The starting design is a 67-residue, three-helix minibinder against an AraC-type helix-turn-helix transcription regulator N-terminal domain-containing protein from Bacillales. All structures and outcomes here come from computation, and no affinity has been measured.

Target sequence: MFDQINHLQNELAELIDRHTDRDGYQPTKIPYLGFSRYSTSHYSTLAGPPYGLYNPSIGIVVQGSKDVILGGDRFRYDPSNYFVTSMDLPIIFEALGASSEVPNLSCKIEFTPSLIFELLSLEEFKVTSKKIAKRGKDAAKLDVSMLDAVVRLVRLLDKPVDIPVLAPLYTKEILYKTLHSEHGGSLKK

Starting binder sequence: SAEELLEQLAEKVMELKKNAGDPEKMKEIEKEIEEIAKKIRENSNDPADFIAAGFLRSAARGILEQN

In silico complex, binder last:
């Protein structure tokens, strides 16, 4: 089990490394999938537009760690978890543990309004809203099931002919797992 | 409370779905959804409440885009 997670994390890092050619955020050929690479620590970015609603999304850091600064609070996540967001407030991300030799590598997967509606309709809106509220302040544990789904999505960059059919399916699987995952632990006091 | 406001928001999103196909009603309900979301932003300091509200508002946009 630990060996499987490590292999998937290493594969994801290799995929992100190979499909990025500069520091910063880079969209990919897969809609709603983007990568970030940072070769220096403490790189801060403001996520999303200065106004308006952001799409719900998850962030995964496969190499290094990140701080998320939100509403005066600071949260840290690393390769053992992932961060969920869907707010219309600015979020500051700070990349940590980065060097030219071992850059900070991460990916972001956004979910469309139609996909959100589809899955929330299947699960009763009231029950799902409570689950989301409880999860929104804790980083979720990145288990082998979620990591495998993310790696399958990202692998499609090497076989682009499959993207129109398989990327929507894998993205839906990822959202489903996001809505059903257990929290990995409490945030620092 | 923010929990009560989130429950109200979820109920309004369900009401929006039930009124799919009635543009005047949907516009009224969308306005109510945004008012509840504003109250959550004004009455909570917890990022979890803002994230949950964002998922519910995104679901509402999904309903509107399909109608």
């Amino acid at each position: 089990m630990f060996d499987q997670i490590n292999h998937l994390q290493n594969e994801l890092a290799e995929l992100i490394d190979r499909h990025t050619d500069r520091d910063g955020y880079q969209p990919t050929k897969i809609p709603y999938l983007g990568f970030s690479r940072y070769s220096t620590s403490h790189y801060s970015t403001l996520a999303g537009p200065p106004y308006g609603l952001y799409n719900p999304s998850i962030g995964i850091v496969v190499q290094g760690s990140k701080d998320v600064i939100l509403g005066g609070d600071r949260f840290r996540y690393d390769p053992s978890n992932y961060f969920v967001t869907s707010m219309d407030l600015p979020i500051i991300f700070e990349a940590l543990g980065a060097s030219s030799e071992v850059p900070n590598l991460s990916c972001k997967i956004e979910f469309t309004p139609s996909l959100i509606f589809e899955l929330l309709s299947l699960e009763e809106f009231k029950v799902t809203s409570k689950k989301i509220a409880k999860r929104g302040k804790d980083a979720a544990k990145l288990d082998v099931s979620m990591l495998d789904a993310v790696v399958r999505l990202v692998r499609l960059l090497d076989k682009p002919v499959d993207i129109p059919v398989l990327a929507p399916l894998y993205t839906k699987e990822i959202l489903y797992k996001t809505l059903h995952s257990e929290h990995g632990g409490s945030l620092k006091k | 409370s923010a929990e009560e406001l989130l429950e109200q928001l979820a109920e309004k999103v369900m009401e929006l779905k039930k009124n799919a196909g009635d543009p005047e009603k949907m516009k009224e309900i969308e306005k109510e959804i945004e008012e509840i979301a504003k109250k959550i932003r004004e009455n909570s300091n917890d990022p979890a409440d803002f994230i949950a509200a964002g998922f519910l508002r995104s679901a509402a946009r999904g309903i509107l885009e399909q109608n």

The binder's third helix lies across a largely nonpolar target surface that includes Pro56, Val84, Leu89, Ile116 and Ile132. Its first helix runs beside the target's Phe125, Lys126 and Lys130. Every mutation is in the binder, and each mutant is built on and compared with the running best.

The first mutant has glutamine in place of Asp49, leucine in place of Phe50, valine in place of Ala53 and glutamine in place of Arg61. Phe50 touches target Leu89, Arg61 touches target Pro113, and the other two lack steady contacts. The set is predicted to stabilize the complex and becomes the running best. Leu50 and Gln61 keep those partners, binder Arg41 now rests against target Asp88, and binder Asp46 loses its salt bridge to target Lys137. No single mutation can be credited.

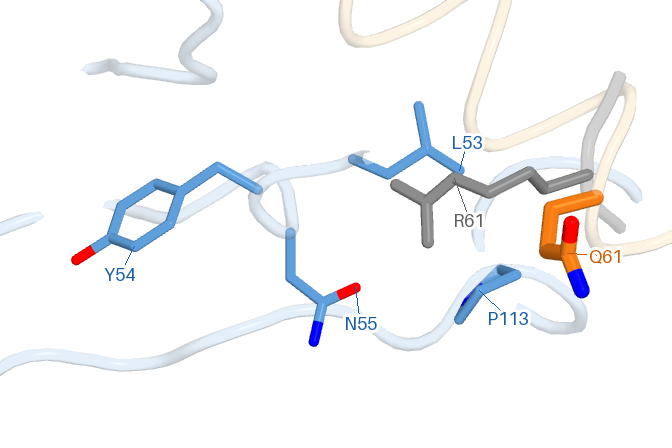
Glutamine in place of Arg61 near target Tyr54 and Pro113, with the old side chain gray, the new one orange and target residues blue. These views use one predicted model apiece and draw its polar contacts as dashes; only those that persist from model to model count as bonds in the text.

Next come alanine in place of Val13, tyrosine in place of Arg41, arginine in place of Phe55 and phenylalanine in place of Glu65. The originals meet, respectively, the target's Phe125, Asp88, a hydrophobic pocket around Ile116 and Ile132, and Pro113. The combination is predicted to be strongly deleterious. No reliable binding mode emerges; a charge in the pocket and a lost Asp88 salt bridge are both plausible causes.

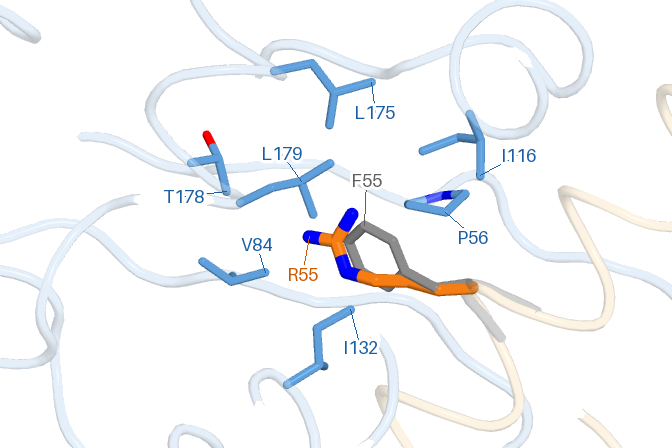
Arginine in place of Phe55, overlaid on the earlier pose, among target Val84, Ile116 and Ile132.

Arginine in place of Glu7 changes a first-helix residue that forms a salt bridge with target Lys130. Predicted affinity decreases sharply. Arg7 finds no lasting partner, probably because the nearby target lysines repel it.

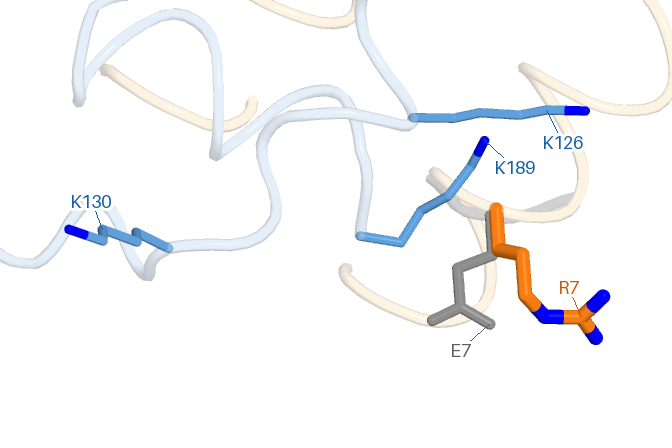
Arginine in place of Glu7 near target Lys126 and Lys130.

Aspartate in place of Glu7 shortens the same partner of target Lys130. This is predicted to be beneficial and is carried forward. Asp7 keeps the bridge and lies against target Lys126, while binder Gly54 gains a backbone hydrogen bond to target Asp88. The shorter acid may fit better between the lysines.

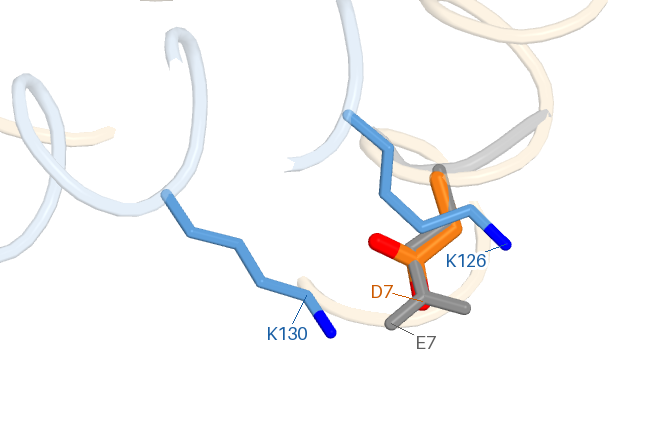
Aspartate in place of Glu7 beside target Lys126 and Lys130.

Aspartate in place of Ala52 alters a third-helix residue nestled against the target's Ser129, Ile132 and Ala133. It is predicted to destabilize the complex. Asp52 hydrogen-bonds to the Ala133 backbone, but its Ser129 contact and some first-helix packing disappear. One hydrogen bond probably cannot repay crowding a charge into this spot.

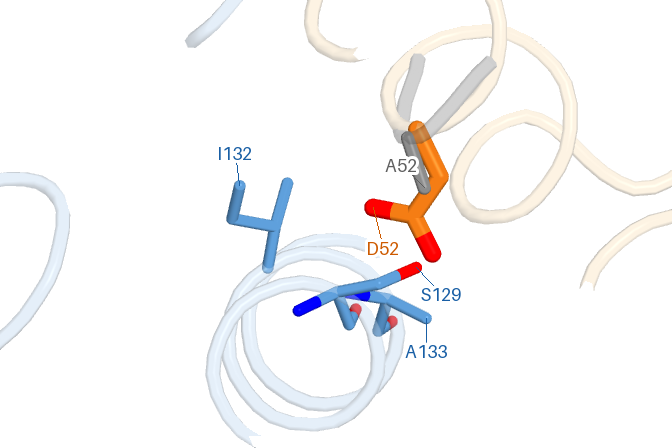
Aspartate in place of Ala52 beside target Ser129, Ile132 and Ala133.

Another mutant carries aspartate in place of Glu11, glutamine in place of Asn43 and alanine in place of Ser58. Glu11 pairs with target Lys126, Asn43 has no steady partner, and Ser58 touches target Pro56 and Ile116. The set is predicted to be neutral and is not kept. These conservative substitutions leave the contacts as they were.

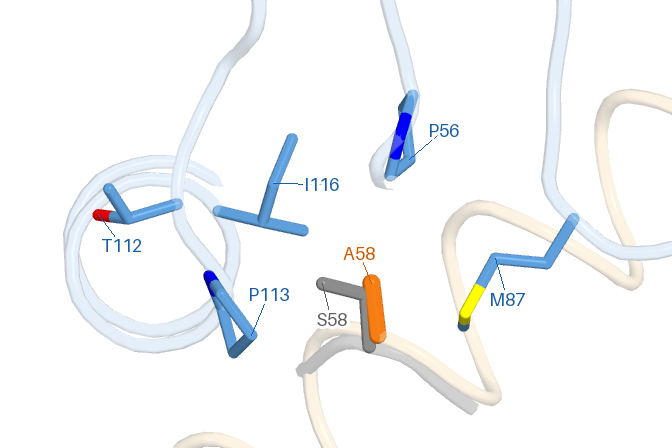
Alanine in place of Ser58 near target Pro56, Met87 and Ile116.

Aspartate in place of Glu11 and alanine in place of Ser58 return, now with lysine in place of Met14, which rests on target Phe125. Predicted affinity increases, and all three enter the running best. Lys14 still lies against Phe125 and adds a salt bridge to target Glu124. Comparison with the previous mutant points to this lysine, although that mutant also differed at position 43.

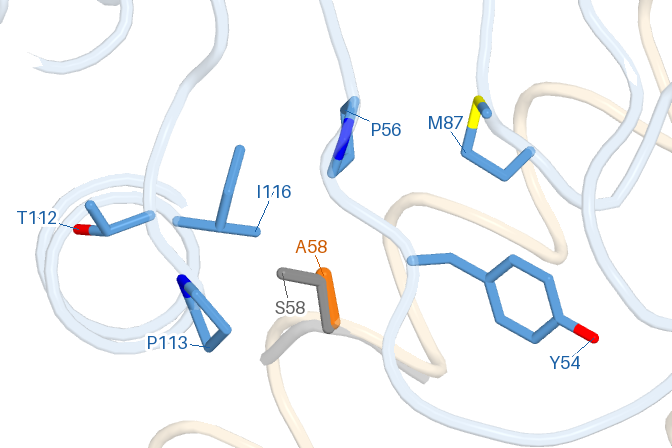
Alanine in place of Ser58 with target Tyr54, Pro56 and Ile116.

The next mutant has isoleucine in place of Glu34, alanine in place of Asp46, tyrosine in place of Ile51 and phenylalanine in place of Gln61. The first two hold no steady contacts; Ile51 fits among target Val84, Thr85, Leu89 and Ile132, and Gln61 touches target Pro113. The mutations are predicted to be very harmful. The binder cannot be placed with confidence, perhaps because tyrosine overfills the space around position 51.

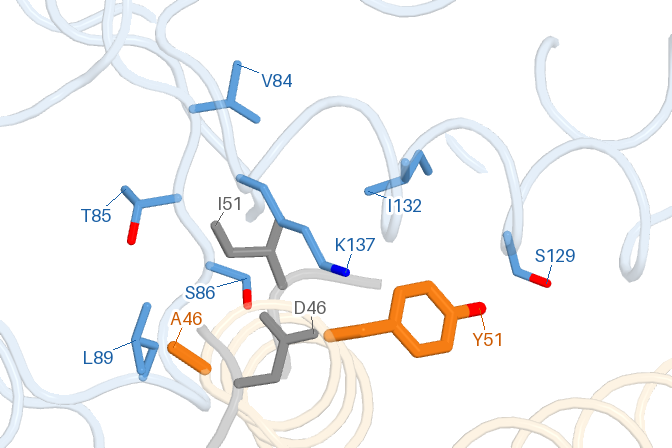
Tyrosine in place of Ile51 and alanine in place of Asp46, overlaid on the earlier pose, near target Val84, Leu89 and Lys137.

Isoleucine in place of Phe55 changes the residue filling the pocket of target Pro56, Val84, Ile116, Leu120, Ile132 and Leu179. Predicted affinity decreases. Ile55 no longer reaches Val84 or Leu179, and neighboring binder residues lose contacts too. Hydrophobicity alone seems insufficient without the ring's size and reach.

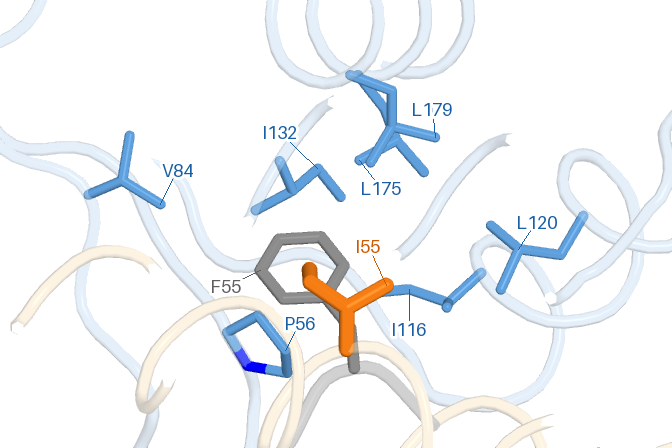
Isoleucine in place of Phe55 among target Val84, Leu120, Ile132 and Leu179.

Arginine in place of Glu30, glutamine in place of Lys39 and serine in place of Asn45 alter second-helix and loop positions without steady target contacts. They are predicted to be harmless but bring no gain, so the running best stands. The new side chains also stay clear of the target, which likely explains the tolerance.

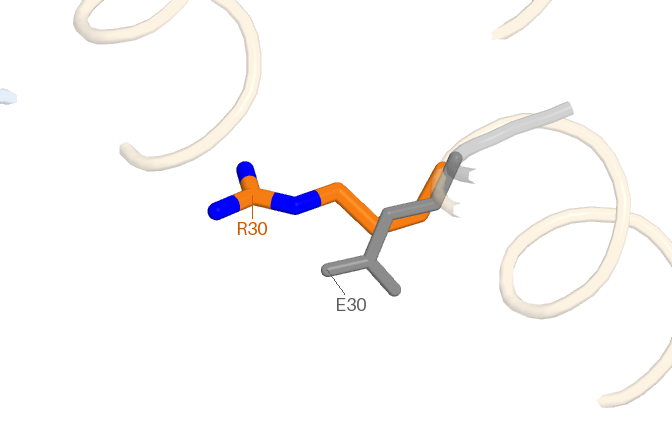
Arginine in place of Glu30, with no target residue close enough to draw.

Glutamine in place of Leu50, valine in place of Ala52, methionine in place of Phe55 and leucine in place of Arg57 all fall on the third helix. The originals engage the target's Leu89, Ala133 patch, pocket and Asp88, respectively. Together these mutations are predicted to destabilize the complex severely. The modelled pose is uncertain, and altered packing cannot be separated from removal of the Arg57 salt bridge.

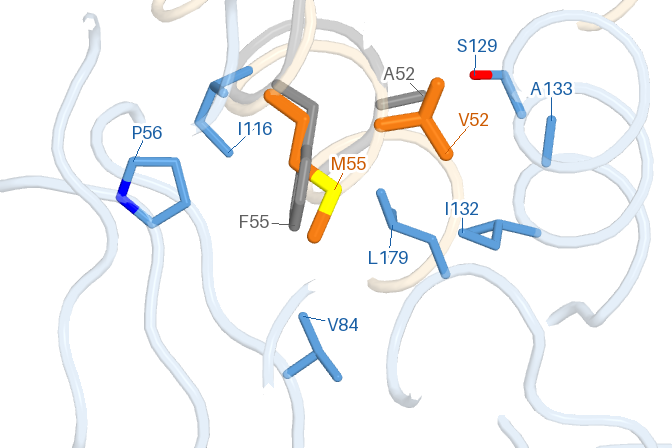
Methionine in place of Phe55 and valine in place of Ala52 near target Ile116, Ile132 and Ala133.

A further mutant has glutamine in place of Ala10, glutamate in place of Ala48, lysine in place of Phe55 and glutamate in place of Gln61. Ala10 touches target Phe125 and Lys126, Ala48 touches target Ala133 and Gly136, Phe55 occupies the pocket, and Gln61 meets target Pro113. Predicted affinity decreases steeply. No dependable pose is found, plausibly because a charge enters the pocket while longer side chains crowd the alanine sites.

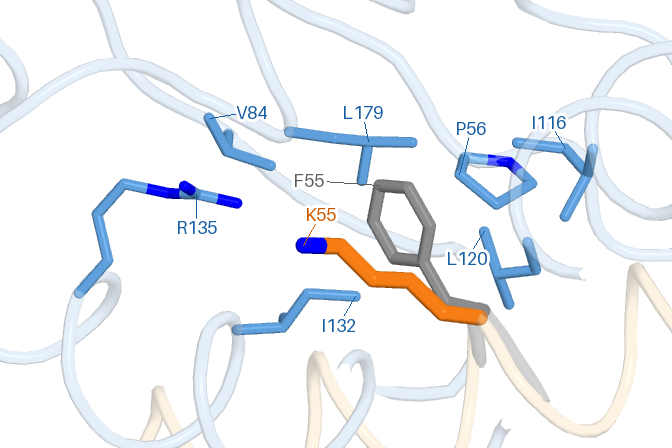
Lysine in place of Phe55, overlaid on the earlier pose, among target Ile116, Leu120 and Ile132.

Arginine in place of Lys14, phenylalanine in place of Leu56 and aspartate in place of Glu65 follow. On the target, Lys14 meets Glu124 and Phe125, Leu56 meets Phe125 and Ser129, and Glu65 meets Pro113. The set is predicted to be deleterious. Arg14 trades the salt bridge for a hydrogen bond to the Glu124 backbone, Phe56 exchanges Ser129 for target Leu120, and Asp65 only grazes Pro113. Binder Asp7 also loses both lysines, suggesting that added bulk disturbs the first helix.

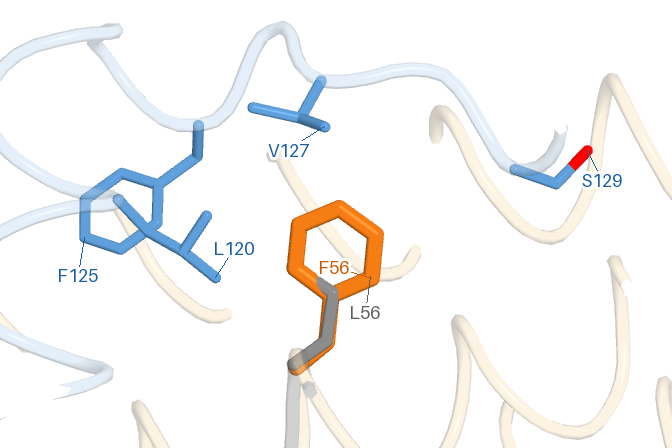
Phenylalanine in place of Leu56 near target Leu120, Phe125 and Ser129.

Then come leucine in place of Ala10, glutamine in place of Ala58, valine in place of Ala59 and arginine in place of Gln66. Ala10 sits against target Phe125 and Lys126, Ala58 against target Pro56 and Ile116, and the other two against target Phe117. The mutant is predicted to be highly deleterious. Its placement is unreliable, possibly because three enlarged side chains hold the helices off the surface.

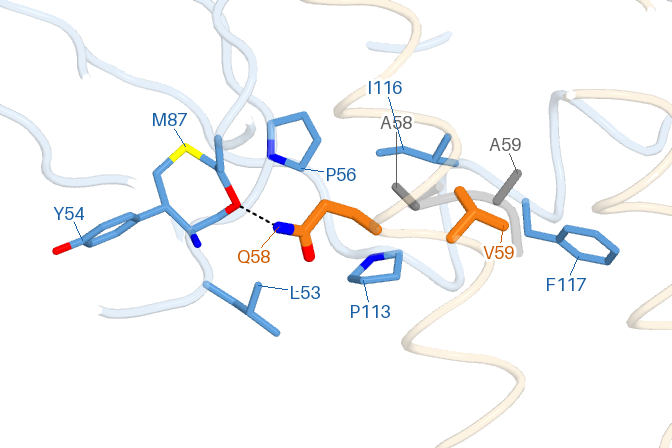
Glutamine in place of Ala58 and valine in place of Ala59 near target Pro56, Ile116 and Phe117.

Asparagine in place of Leu50, phenylalanine in place of Gly54 and lysine in place of Leu56 change residues that touch, respectively, the target's Leu89, Asp88, and Phe125 with Ser129. They are predicted to destabilize the complex greatly. No convincing arrangement results. A ring may not fit where glycine approaches Asp88, and two nonpolar contacts turn polar at once.

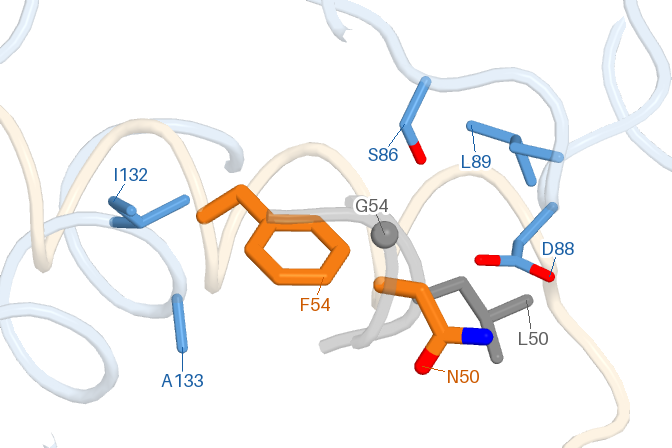
Phenylalanine in place of Gly54 and asparagine in place of Leu50, overlaid on the earlier pose, near target Asp88 and Leu89.

Another mutant combines serine in place of Ala10, serine in place of Gly54, leucine in place of Ala58 and asparagine in place of Gln61. The originals contact the target's Phe125 and Lys126, Asp88, Pro56 and Ile116, and Pro113, respectively. Predicted affinity decreases greatly. Both serines form hydrogen bonds and Leu58 reaches target Leu53 and Tyr54, but the binder shifts and its Asp7 loses both lysines. The new contacts may come at the price of the original fit.

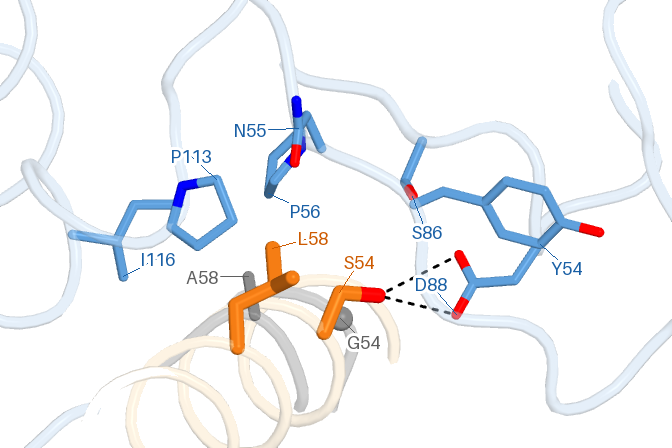
Leucine in place of Ala58 and serine in place of Gly54 near target Tyr54, Pro56 and Asp88.

The best design overall is the seventh mutant, predicted to bind far better than the start and with a confidently modelled interface. It carries Asp7, Asp11, Lys14, Gln49, Leu50, Val53, Ala58 and Gln61.

Final binder sequence: SAEELLDQLADKVKELKKNAGDPEKMKEIEKEIEEIAKKIRENSNDPAQLIAVGFLRAAAQGILEQN

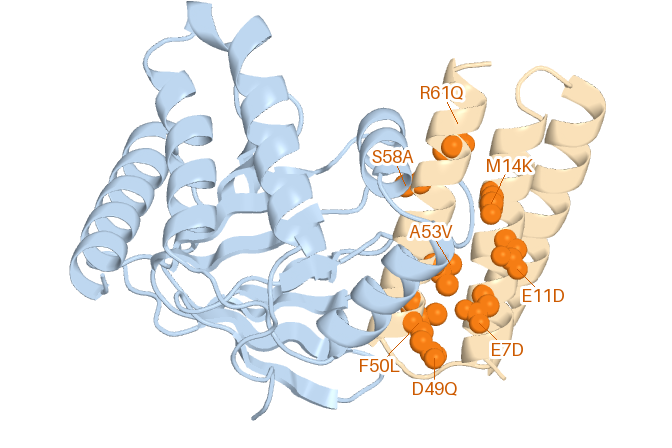
The final complex, with the target pale blue, the binder pale orange and side chains that differ from the start as orange spheres.

The predictions favor a nonpolar third-helix face built around Phe55, flanked by Leu50, Ile51 and Leu56. They favor small residues at binder positions 10, 48, 52, 54, 58 and 59, although only position 52 was tested alone. Around this core they favor matched charges: aspartates at 7 and 11 for target Lys130 and Lys126, lysine at 14 for target Glu124, and arginines at 41 and 57 for target Asp88. The clearest things to avoid are a positive charge at 7, an acid at 52 and a smaller side chain at 55. The combined mutants also argue against charge in the pocket and bulk where the helices lie close to the target.